# Fitting a helix and a strand to a bacterial substrate-binding protein

A site that mixes greasy side chains, charged groups and open backbone poses a chemical problem: a binder must cover the hydrocarbon while giving a partner to each polar group it takes out of water. The target here was a bacterial tripartite tricarboxylate transporter substrate binding protein, and the design was a 73-residue minibinder.

Target sequence: MAVARASADGYTLLVHSSGYAVNAALNPALPYDPQRELVAVAPLASQAMVLVVNPAAGPKSVPELIAAAKAEPGALAYGSAGIGSGAHFSAEQFRIAAGIEVLHVPYKGGAEAINDTAAGRLAFTFNIALPYIRDGRLLALGVTGLQRSDLLPQVPTIAEAALPGFEFTFWNGLWAPAGTPAPLAEQIARDLGRAVTAPDVRERFARLGAEPMTMTPPEFARFVQREIDNAERIARISGIKAQ

Starting binder: MDRSRDRREELRRRFIKAFAKVIDDIIKFQEEYDGGNFEFVFEPKENPDKKKFVRVTVIDPDGESDVIEVPID

Structure prediction before any mutation:
């Protein structure tokens, strides 16, 4: 809200995650239209989520997980960082695409869901979780991108392993106040594109499993709208409501 | 007229410099909280008594906020 009313030429800028789109989808009674109250300038980075399980007791592949869930509908549970989180929406998209019945256990943060998955209390969770995978505390079954991660080259995509076309992206973007002139938004987007692709930023992104994203402001606005539409679909099918 | 353009370029440069310094910290923070509804508001600031900086206001899902000052120099 505060950014929507800030000076359009003072460089008051908002950075937000893909949760921006989820919040828009879950809150249709908002007094403001987020796609009209802010100017979408550019994305910054994307990360694929990783489907992870207990390495000792859990299934060893995405097809095994799906088969286990189908054998005993409603018996398996997954954790998330809370209602509307990336873990929640990625897991629900997976559940819908796989045609399975599983229980959602919301936590106050992703670390709790990871710890309970590592302990075997949850069947799976979605997270970026690279240190836990590298330490052997979690087994990665699949990544949510259309391409494998360079950081996890032996881990298949969920699309190639079981669910053709499955894609879920966690991303960050930048918005400007309402009324920001298009030429200024385009200048900011170009500068951001150079910044996120600069060697030092790319190296830091790579350590986090993040990929730089670049789009023009009109491309980003269309991308955000597609993300809102997808979140609305998932929320409707899953019965997810804002709290 | 040239001073207005120079000022806009300077403000943009300061934003980009601050952004480059903290973006991976923002990404790591959002990994821990799974993105959610955290907002990061960047505002370039100037103060005669302080070095130039960019103020980053972090607003959590409950509407509570905290402030980080990113020095430019």
């Amino acid at each position: 809200m505060a950014v929507a009313r800030a000076s359009a030429d003072g460089y008051t800028l908002l950075v937000h995650s893909s949760g921006y789109a989820v919040n828009a989808a879950l809150n249709p009674a908002l007094p403001y239209d987020p796609q009209r109250e802010l100017v979408a300038v550019a994305p910054l980075a994307s990360q694929a989520m990783v489907l992870v399980v207990n390495p000792a007791a859990g299934p060893k592949s995405v097809p095994e997980l799906i088969a286990a869930a189908k054998a005993e509908p409603g018996a398996l549970a997954y954790g998330s960082a809370g209602i509307g989180s990336g873990a929640h929406f990625s897991a629900e998209q997976f559940r819908i695409a796989a045609g399975i019945e599983v229980l959602h256990v919301p936590y106050k943060g992703g670390a709790e869901a990871i710890n309970d998955t590592a302990a075997g209390r949850l069947a799976f969770t979605f997270n970026i979780a690279l240190p836990y995978i590298r330490d052997g505390r979690l087994l990665a079954l699949g990544v949510t991108g259309l391409q494998r991660s360079d950081l996890l080259p032996q881990v298949p995509t969920i699309a190639e392993a079981a669910l053709p076309g499955f894609e879920f992206t966690f991303w960050n973007g930048l918005w400007a106040p309402a009324g920001t002139p298009a030429p200024l938004a385009e200048q900011i987007a170009r500068d951001l594109g150079r910044a996120v692709t600069a060697p030092d930023v790319r190296e830091r992104f790579a350590r986090l499993g993040a990929e730089p994203m670049t789009m023009t402001p009109p491309e980003f606005a269309r991308f955000v709208q597609r993300e809102i539409d997808n979140a609305e679909r998932i929320a409707r099918i899953s019965g997810i409501k804002a709290q | 007229m040239d001073r207005s353009r120079d000022r806009r370029e300077e403000l943009r440069r300061r934003f980009i410099k601050a952004f480059a310094k903290v973006i991976d910290d923002i990404i790591k923070f959002q990994e821990e909280y799974d993105g959610g509804n955290f907002e990061f508001v960047f505002e370039p600031k100037e103060n005669p008594d302080k070095k130039k900086f960019v103020r980053v206001t972090v607003i959590d899902p409950d509407g509570e906020s905290d402030v980080i000052e990113v020095p430019i120099d």

The structures and binding outcomes described here all came from computer prediction, and none was measured.

The binder laid its first helix along the target and paired its first strand with the target's strand around Leu13 and Val15. Each round tested a mutation on the template, meaning the best design up to that point.

## Round 1: Asn37→Asp

The predicted effect of Asn37→Asp on affinity was detrimental. In a binder loop, Asn37 had only grazed the target's His16, Gly19 and Asn23. Aspartate packed against His16 and Gly19 and hydrogen-bonded to Asn23, while the binder's Phe19 lost contact with target Ala195. Partly burying a charge may have cost more than the new bond returned. The template kept asparagine.

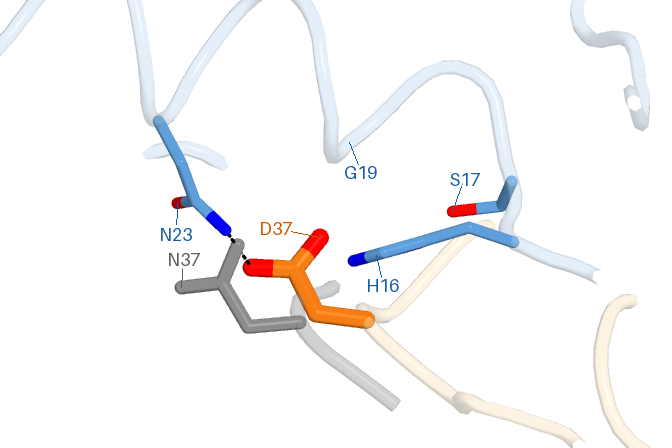
Asn37→Asp near target His16, Gly19 and Asn23, with the old side chain in gray, the new one in orange and target residues in blue. Dashes in these pictures mark polar contacts in a single prediction; the text goes by what most predictions agree on, which may be fewer bonds.

## Round 2: Phe42→Tyr

Phe42→Tyr gave a binder predicted to hold the target far more loosely than the template. Phe42, on the binder's strand, had bonded backbone to backbone with target Leu13 and packed against Val15. The mutant could not be placed reliably, so its contacts were unknown. Plausibly this greasy spot offered the hydroxyl neither room nor a partner. Phenylalanine stayed.

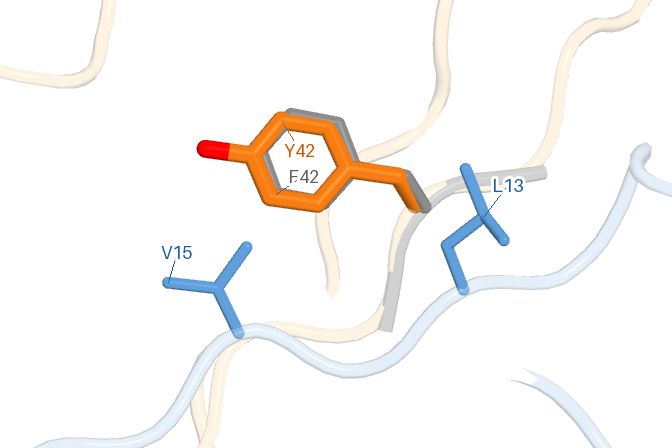
Phe42→Tyr beside the target's Leu13 and Val15.

## Round 3: Ile16→Val

For Ile16→Val, the modelled consequence for complex formation was no real difference. On the binder's helix, isoleucine had touched target Asp191 and Leu192, whereas valine, one carbon smaller, reached only Asp191. The Leu192 contact was apparently dispensable. The template was unchanged.

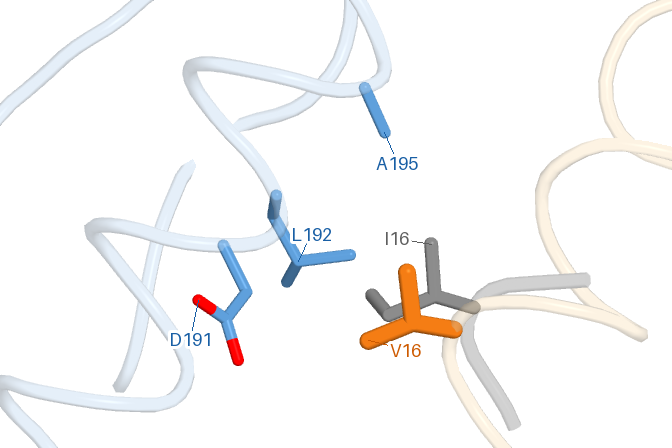
Ile16→Val with target Asp191, Leu192 and Ala195.

## Round 4: Glu31→Gln

With Glu31→Gln installed, the design was predicted to be a superior binder. Late in the binder's helix, glutamate had simply rested on target Ile128. Glutamine kept that contact, packed against target Gln47, and hydrogen-bonded to both Gln47 and the backbone of Leu208. Nearby, the binder's Ile27 picked up target Asn172.

An amide can donate hydrogen bonds, which a carboxylate cannot, and it is cheaper to remove from water. Both properties probably helped. This design became the template.

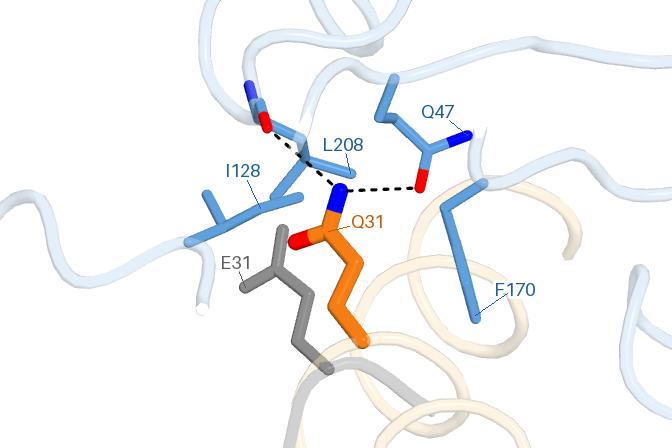
Glu31→Gln among target Gln47, Ile128, Phe170 and Leu208.

## Round 5: Phe40→Tyr

The expected effect of Phe40→Tyr on affinity was unfavorable. Either residue on the binder's strand paired its backbone with target Val15 and packed against it. The changes lay elsewhere, including lost contacts from the binder's Phe15 to target Leu192 and from its Ile27 to Asn172. The hydroxyl may have disturbed how the helix sat. The mutation was dropped.

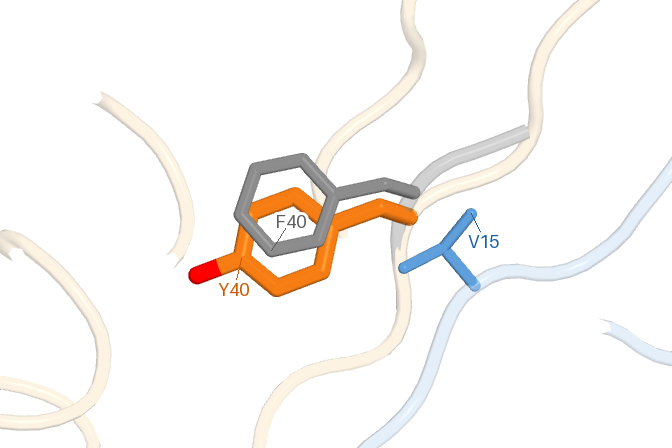
Phe40→Tyr next to target Val15.

## Round 6: Ile23→Tyr

Ile23→Tyr yielded a looser binder than the template in the prediction. From the middle of the binder's helix, isoleucine had packed on target Phe205. Tyrosine touched Val201 as well, but the neighboring binder residue Asp24 lost its contact with Phe205. A large, polar-tipped ring probably fitted this hydrophobic patch less well despite its longer reach. Isoleucine was retained.

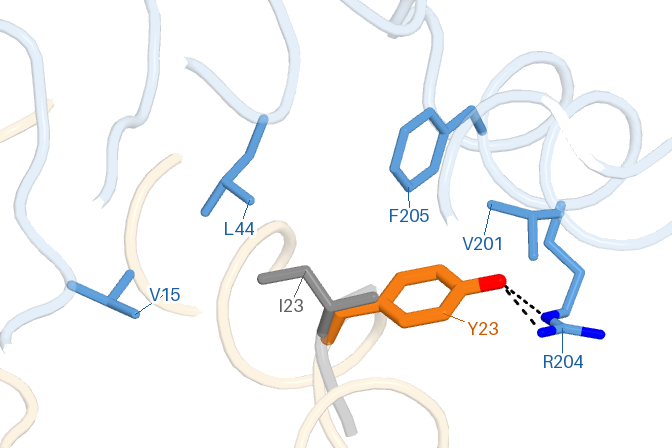
Ile23→Tyr with target Leu44, Val201, Arg204 and Phe205.

## Round 7: Asp34→Gly

The computed consequence of Asp34→Gly for binding was a large loss. In the loop after the binder's helix, aspartate had nestled against target Ala81, Ser85, Gly86 and Ala87, hydrogen-bonding to the backbone of Gly86 and Ala87. Glycine merely brushed Ala81, Gly110 and Asn127, and the distant salt bridge from the binder's Arg12 to target Asp191 also disappeared.

Backbone NH groups at the start of a helix, as here, are natural partners for a carboxylate. Glycine likely removed that anchor and made the loop floppier. Aspartate stayed.

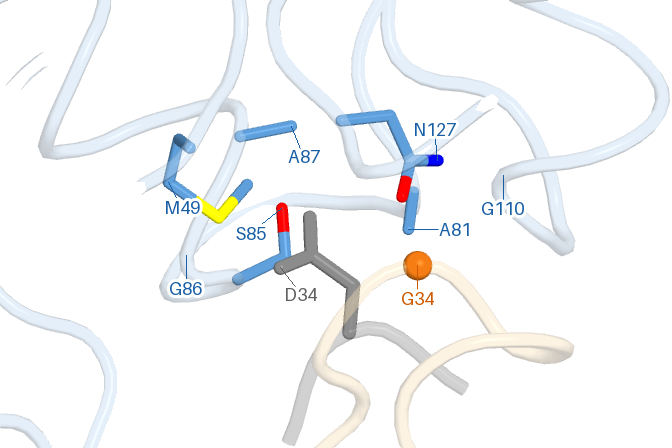
Asp34→Gly near target Ala81, Ser85, Gly86 and Ala87.

## Round 8: Pro44→Tyr

Carrying Pro44→Tyr, the design was predicted to be an equivalent binder. Just beyond the binder's strand, proline had packed on target Tyr11. Tyrosine did so too and added a backbone hydrogen bond to it. The binder's Phe19 gained hydrophobic contacts while its Phe15 lost target Leu192, so the changes may have balanced out. The template kept proline.

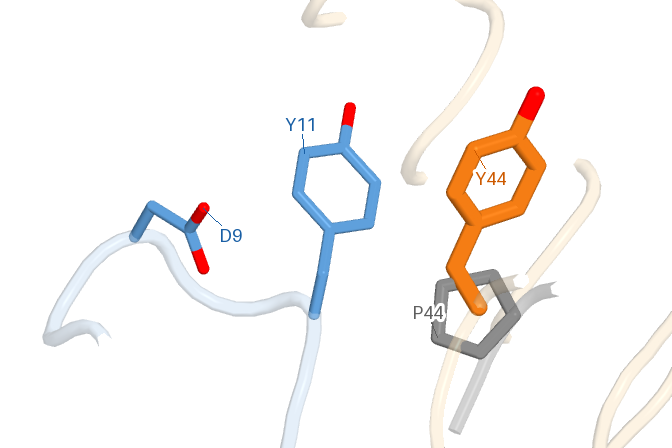
Pro44→Tyr beside target Asp9 and Tyr11.

## Round 9: Ala20→Met

Ala20→Met had a detrimental effect on predicted affinity. The backbone of this binder helix residue had hydrogen-bonded to target Arg204. Methionine packed on Ala195, Val196 and Val201 instead, and the binder's Phe15, Asp24 and Ile27 each gave up a contact. Losses spread along the helix suggested that the longer side chain had nudged it out of position. Alanine remained.

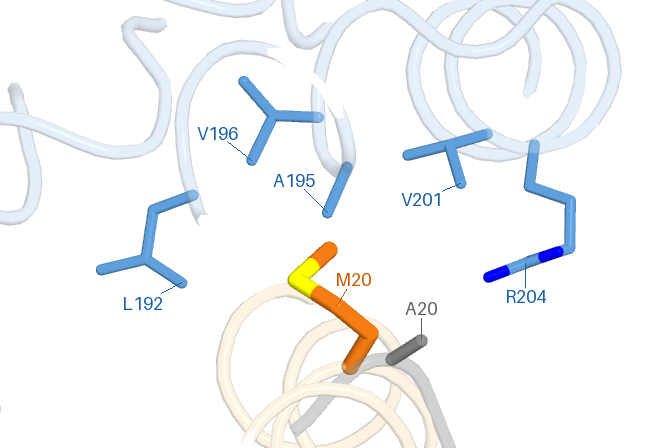
Ala20→Met with target Ala195, Val196, Val201 and Arg204.

## Round 10: Ile27→Ser

Ile27→Ser produced a far looser binder than the template, by prediction. Isoleucine had reached from the binder's helix to target Asn172, Phe205 and Leu208, and serine scarcely met any of them. A short polar side chain presumably left a gap where branched hydrocarbon had covered a largely greasy surface. The mutation was discarded.

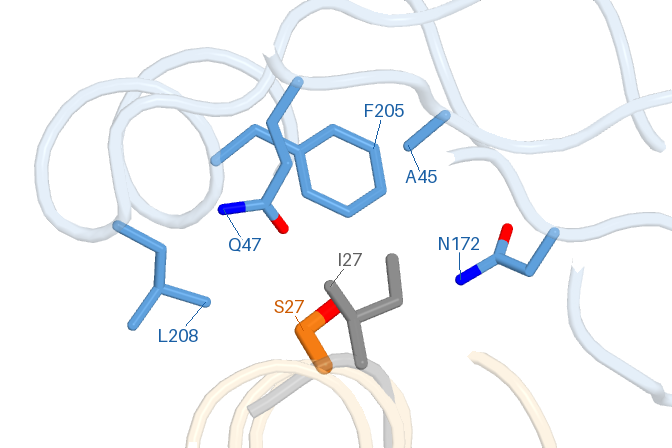
Ile27→Ser among target Asn172, Phe205 and Leu208.

## Round 11: Ile16→Leu

For Ile16→Leu, the modelled consequence for complex formation was a gain. In this template isoleucine packed only on target Asp191, and leucine did the same. The binder's Arg12 left target Gln187 and came near the like-charged Arg194, so the contacts did not explain the result. Leucine favors a helix more than the β-branched isoleucine or valine, which would also fit valine's neutral showing. This design became the template.

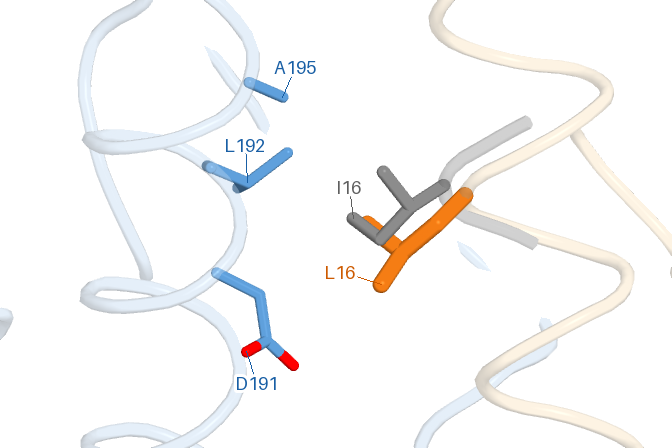
Ile16→Leu with target Asp191, Leu192 and Ala195.

## Round 12: Phe42→Val

With Phe42→Val in place, an inferior binder was predicted. Valine preserved the strand's backbone bond to target Leu13 but no longer packed on Val15, and the binder's Arg12 lost its salt bridge to target Asp191. Taken with the tyrosine result, this suggested a site suited to a large, wholly nonpolar side chain. Phenylalanine stayed.

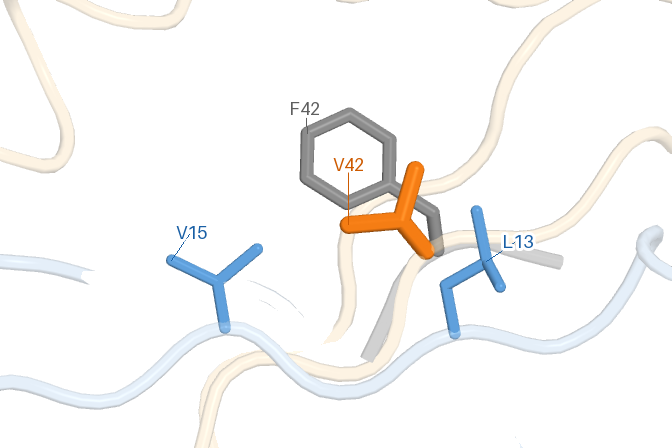
Phe42→Val beside target Leu13 and Val15.

## Round 13: Phe40→Tyr

On the template containing Leu16, the expected effect of Phe40→Tyr on affinity was again detrimental. The backbone bond to target Val15 survived. The binder's Phe19 and Ile23 gained contacts, but its Leu11 and Arg12 left target Tyr11, and the salt bridge to Asp191 broke. In both templates, then, the hydroxyl seemed to unsettle the helix indirectly. Phenylalanine was kept.

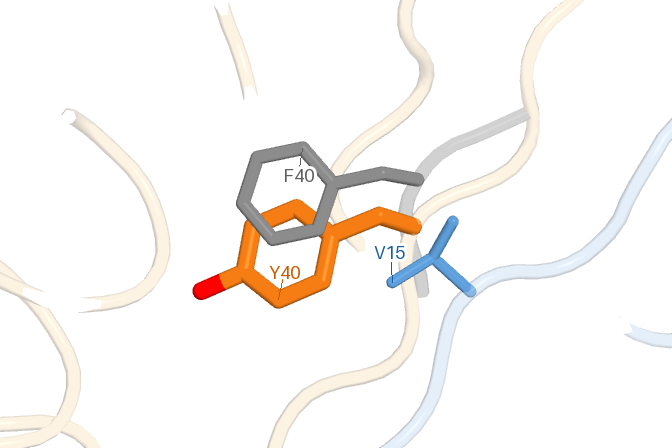
Phe40→Tyr and the target's Val15.

## Round 14: Leu11→Glu

Leu11→Glu gave a binder expected to be looser than the template. Early in the binder's helix, leucine had packed on target Tyr11, which glutamate hardly touched. The binder's Arg12 also lost Tyr11, and its Phe15 lost target Leu174. A water-seeking carboxylate was probably a poor cover for an aromatic ring. Leucine remained.

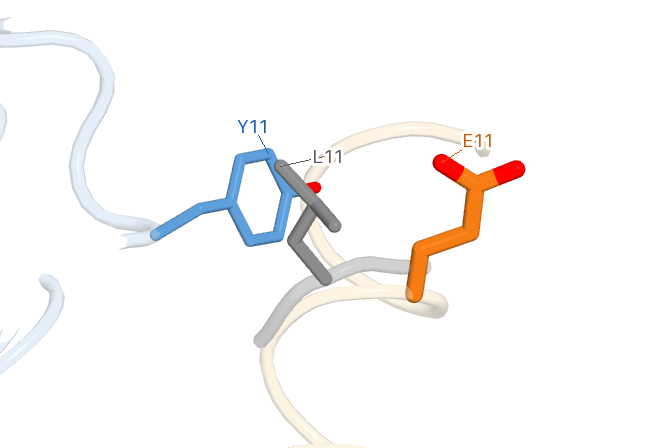
Leu11→Glu near target Tyr11, with the old binder laid onto the new pose.

## Round 15: Lys28→Glu

The computed consequence of Lys28→Glu for binding was a large loss. Both side chains packed on target Leu208, so the local contact offered no explanation. Farther back along the binder's helix, Leu11 left target Tyr11 and Arg12 lost its salt bridge to Asp191. Reversing a charge among the binder's own Asp24, Asp25 and Glu32 may have strained the helix. The template kept lysine.

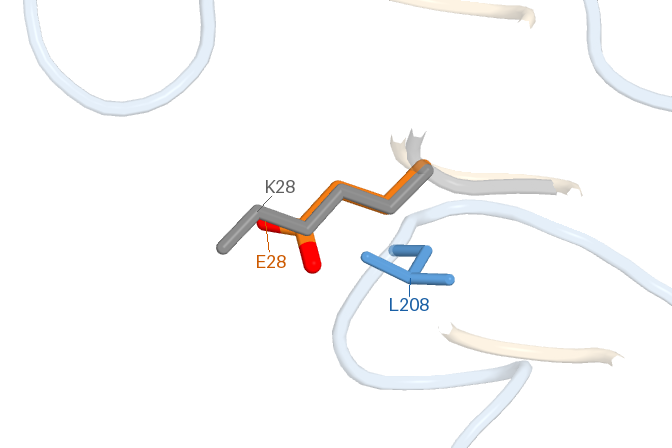
Lys28→Glu against target Leu208.

## The resulting design

The best design overall carried Glu31→Gln and Ile16→Leu. It was predicted to bind far better than the starting design, and its interface was modelled with confidence.

Final binder: MDRSRDRREELRRRFLKAFAKVIDDIIKFQQEYDGGNFEFVFEPKENPDKKKFVRVTVIDPDGESDVIEVPID

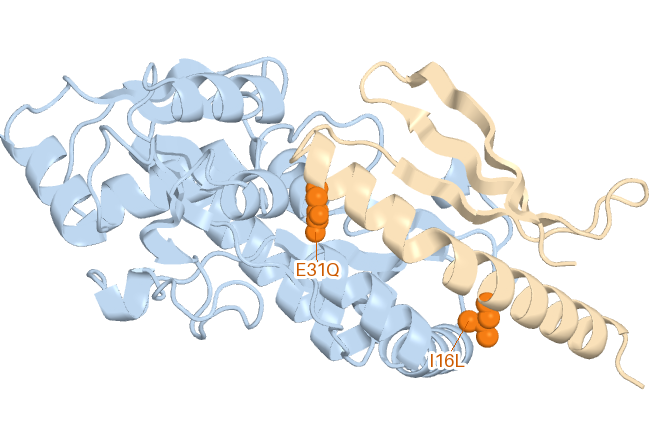
The whole final complex, with the target in pale blue, the binder in pale orange and the side chains that differ from the start as orange spheres.

## What this target wants from a binder

The predictions favored a hydrophobic helix face, with the binder's Leu11 on target Tyr11, Ile23 on Phe205, and Ile27 on Phe205 and Leu208. The binder's Phe15 and Phe19 covered the patch around target Leu192, though neither was varied. Position 20 did better small, and position 16 did best as leucine. On the strand, the predictions favored backbone pairing with target Leu13 and Val15, and phenylalanine at binder positions 40 and 42. Position 44 accepted proline or tyrosine.

Among the binder's polar residues, the favored choices were Asp34 against the backbone of target Gly86 and Ala87, neutral amides at 31 and 37, and lysine at 28. Salt bridges from the binder's Arg12 to target Asp191 and from its Asp24 to Arg204 completed the modelled interface.

The predictions argued against acidic side chains at binder positions 11, 28, 31 and 37, tyrosine at 23, 40 and 42, added bulk at 20, and trimming 27, 34 or 42. Extra local contacts alone were no guarantee of better predicted binding.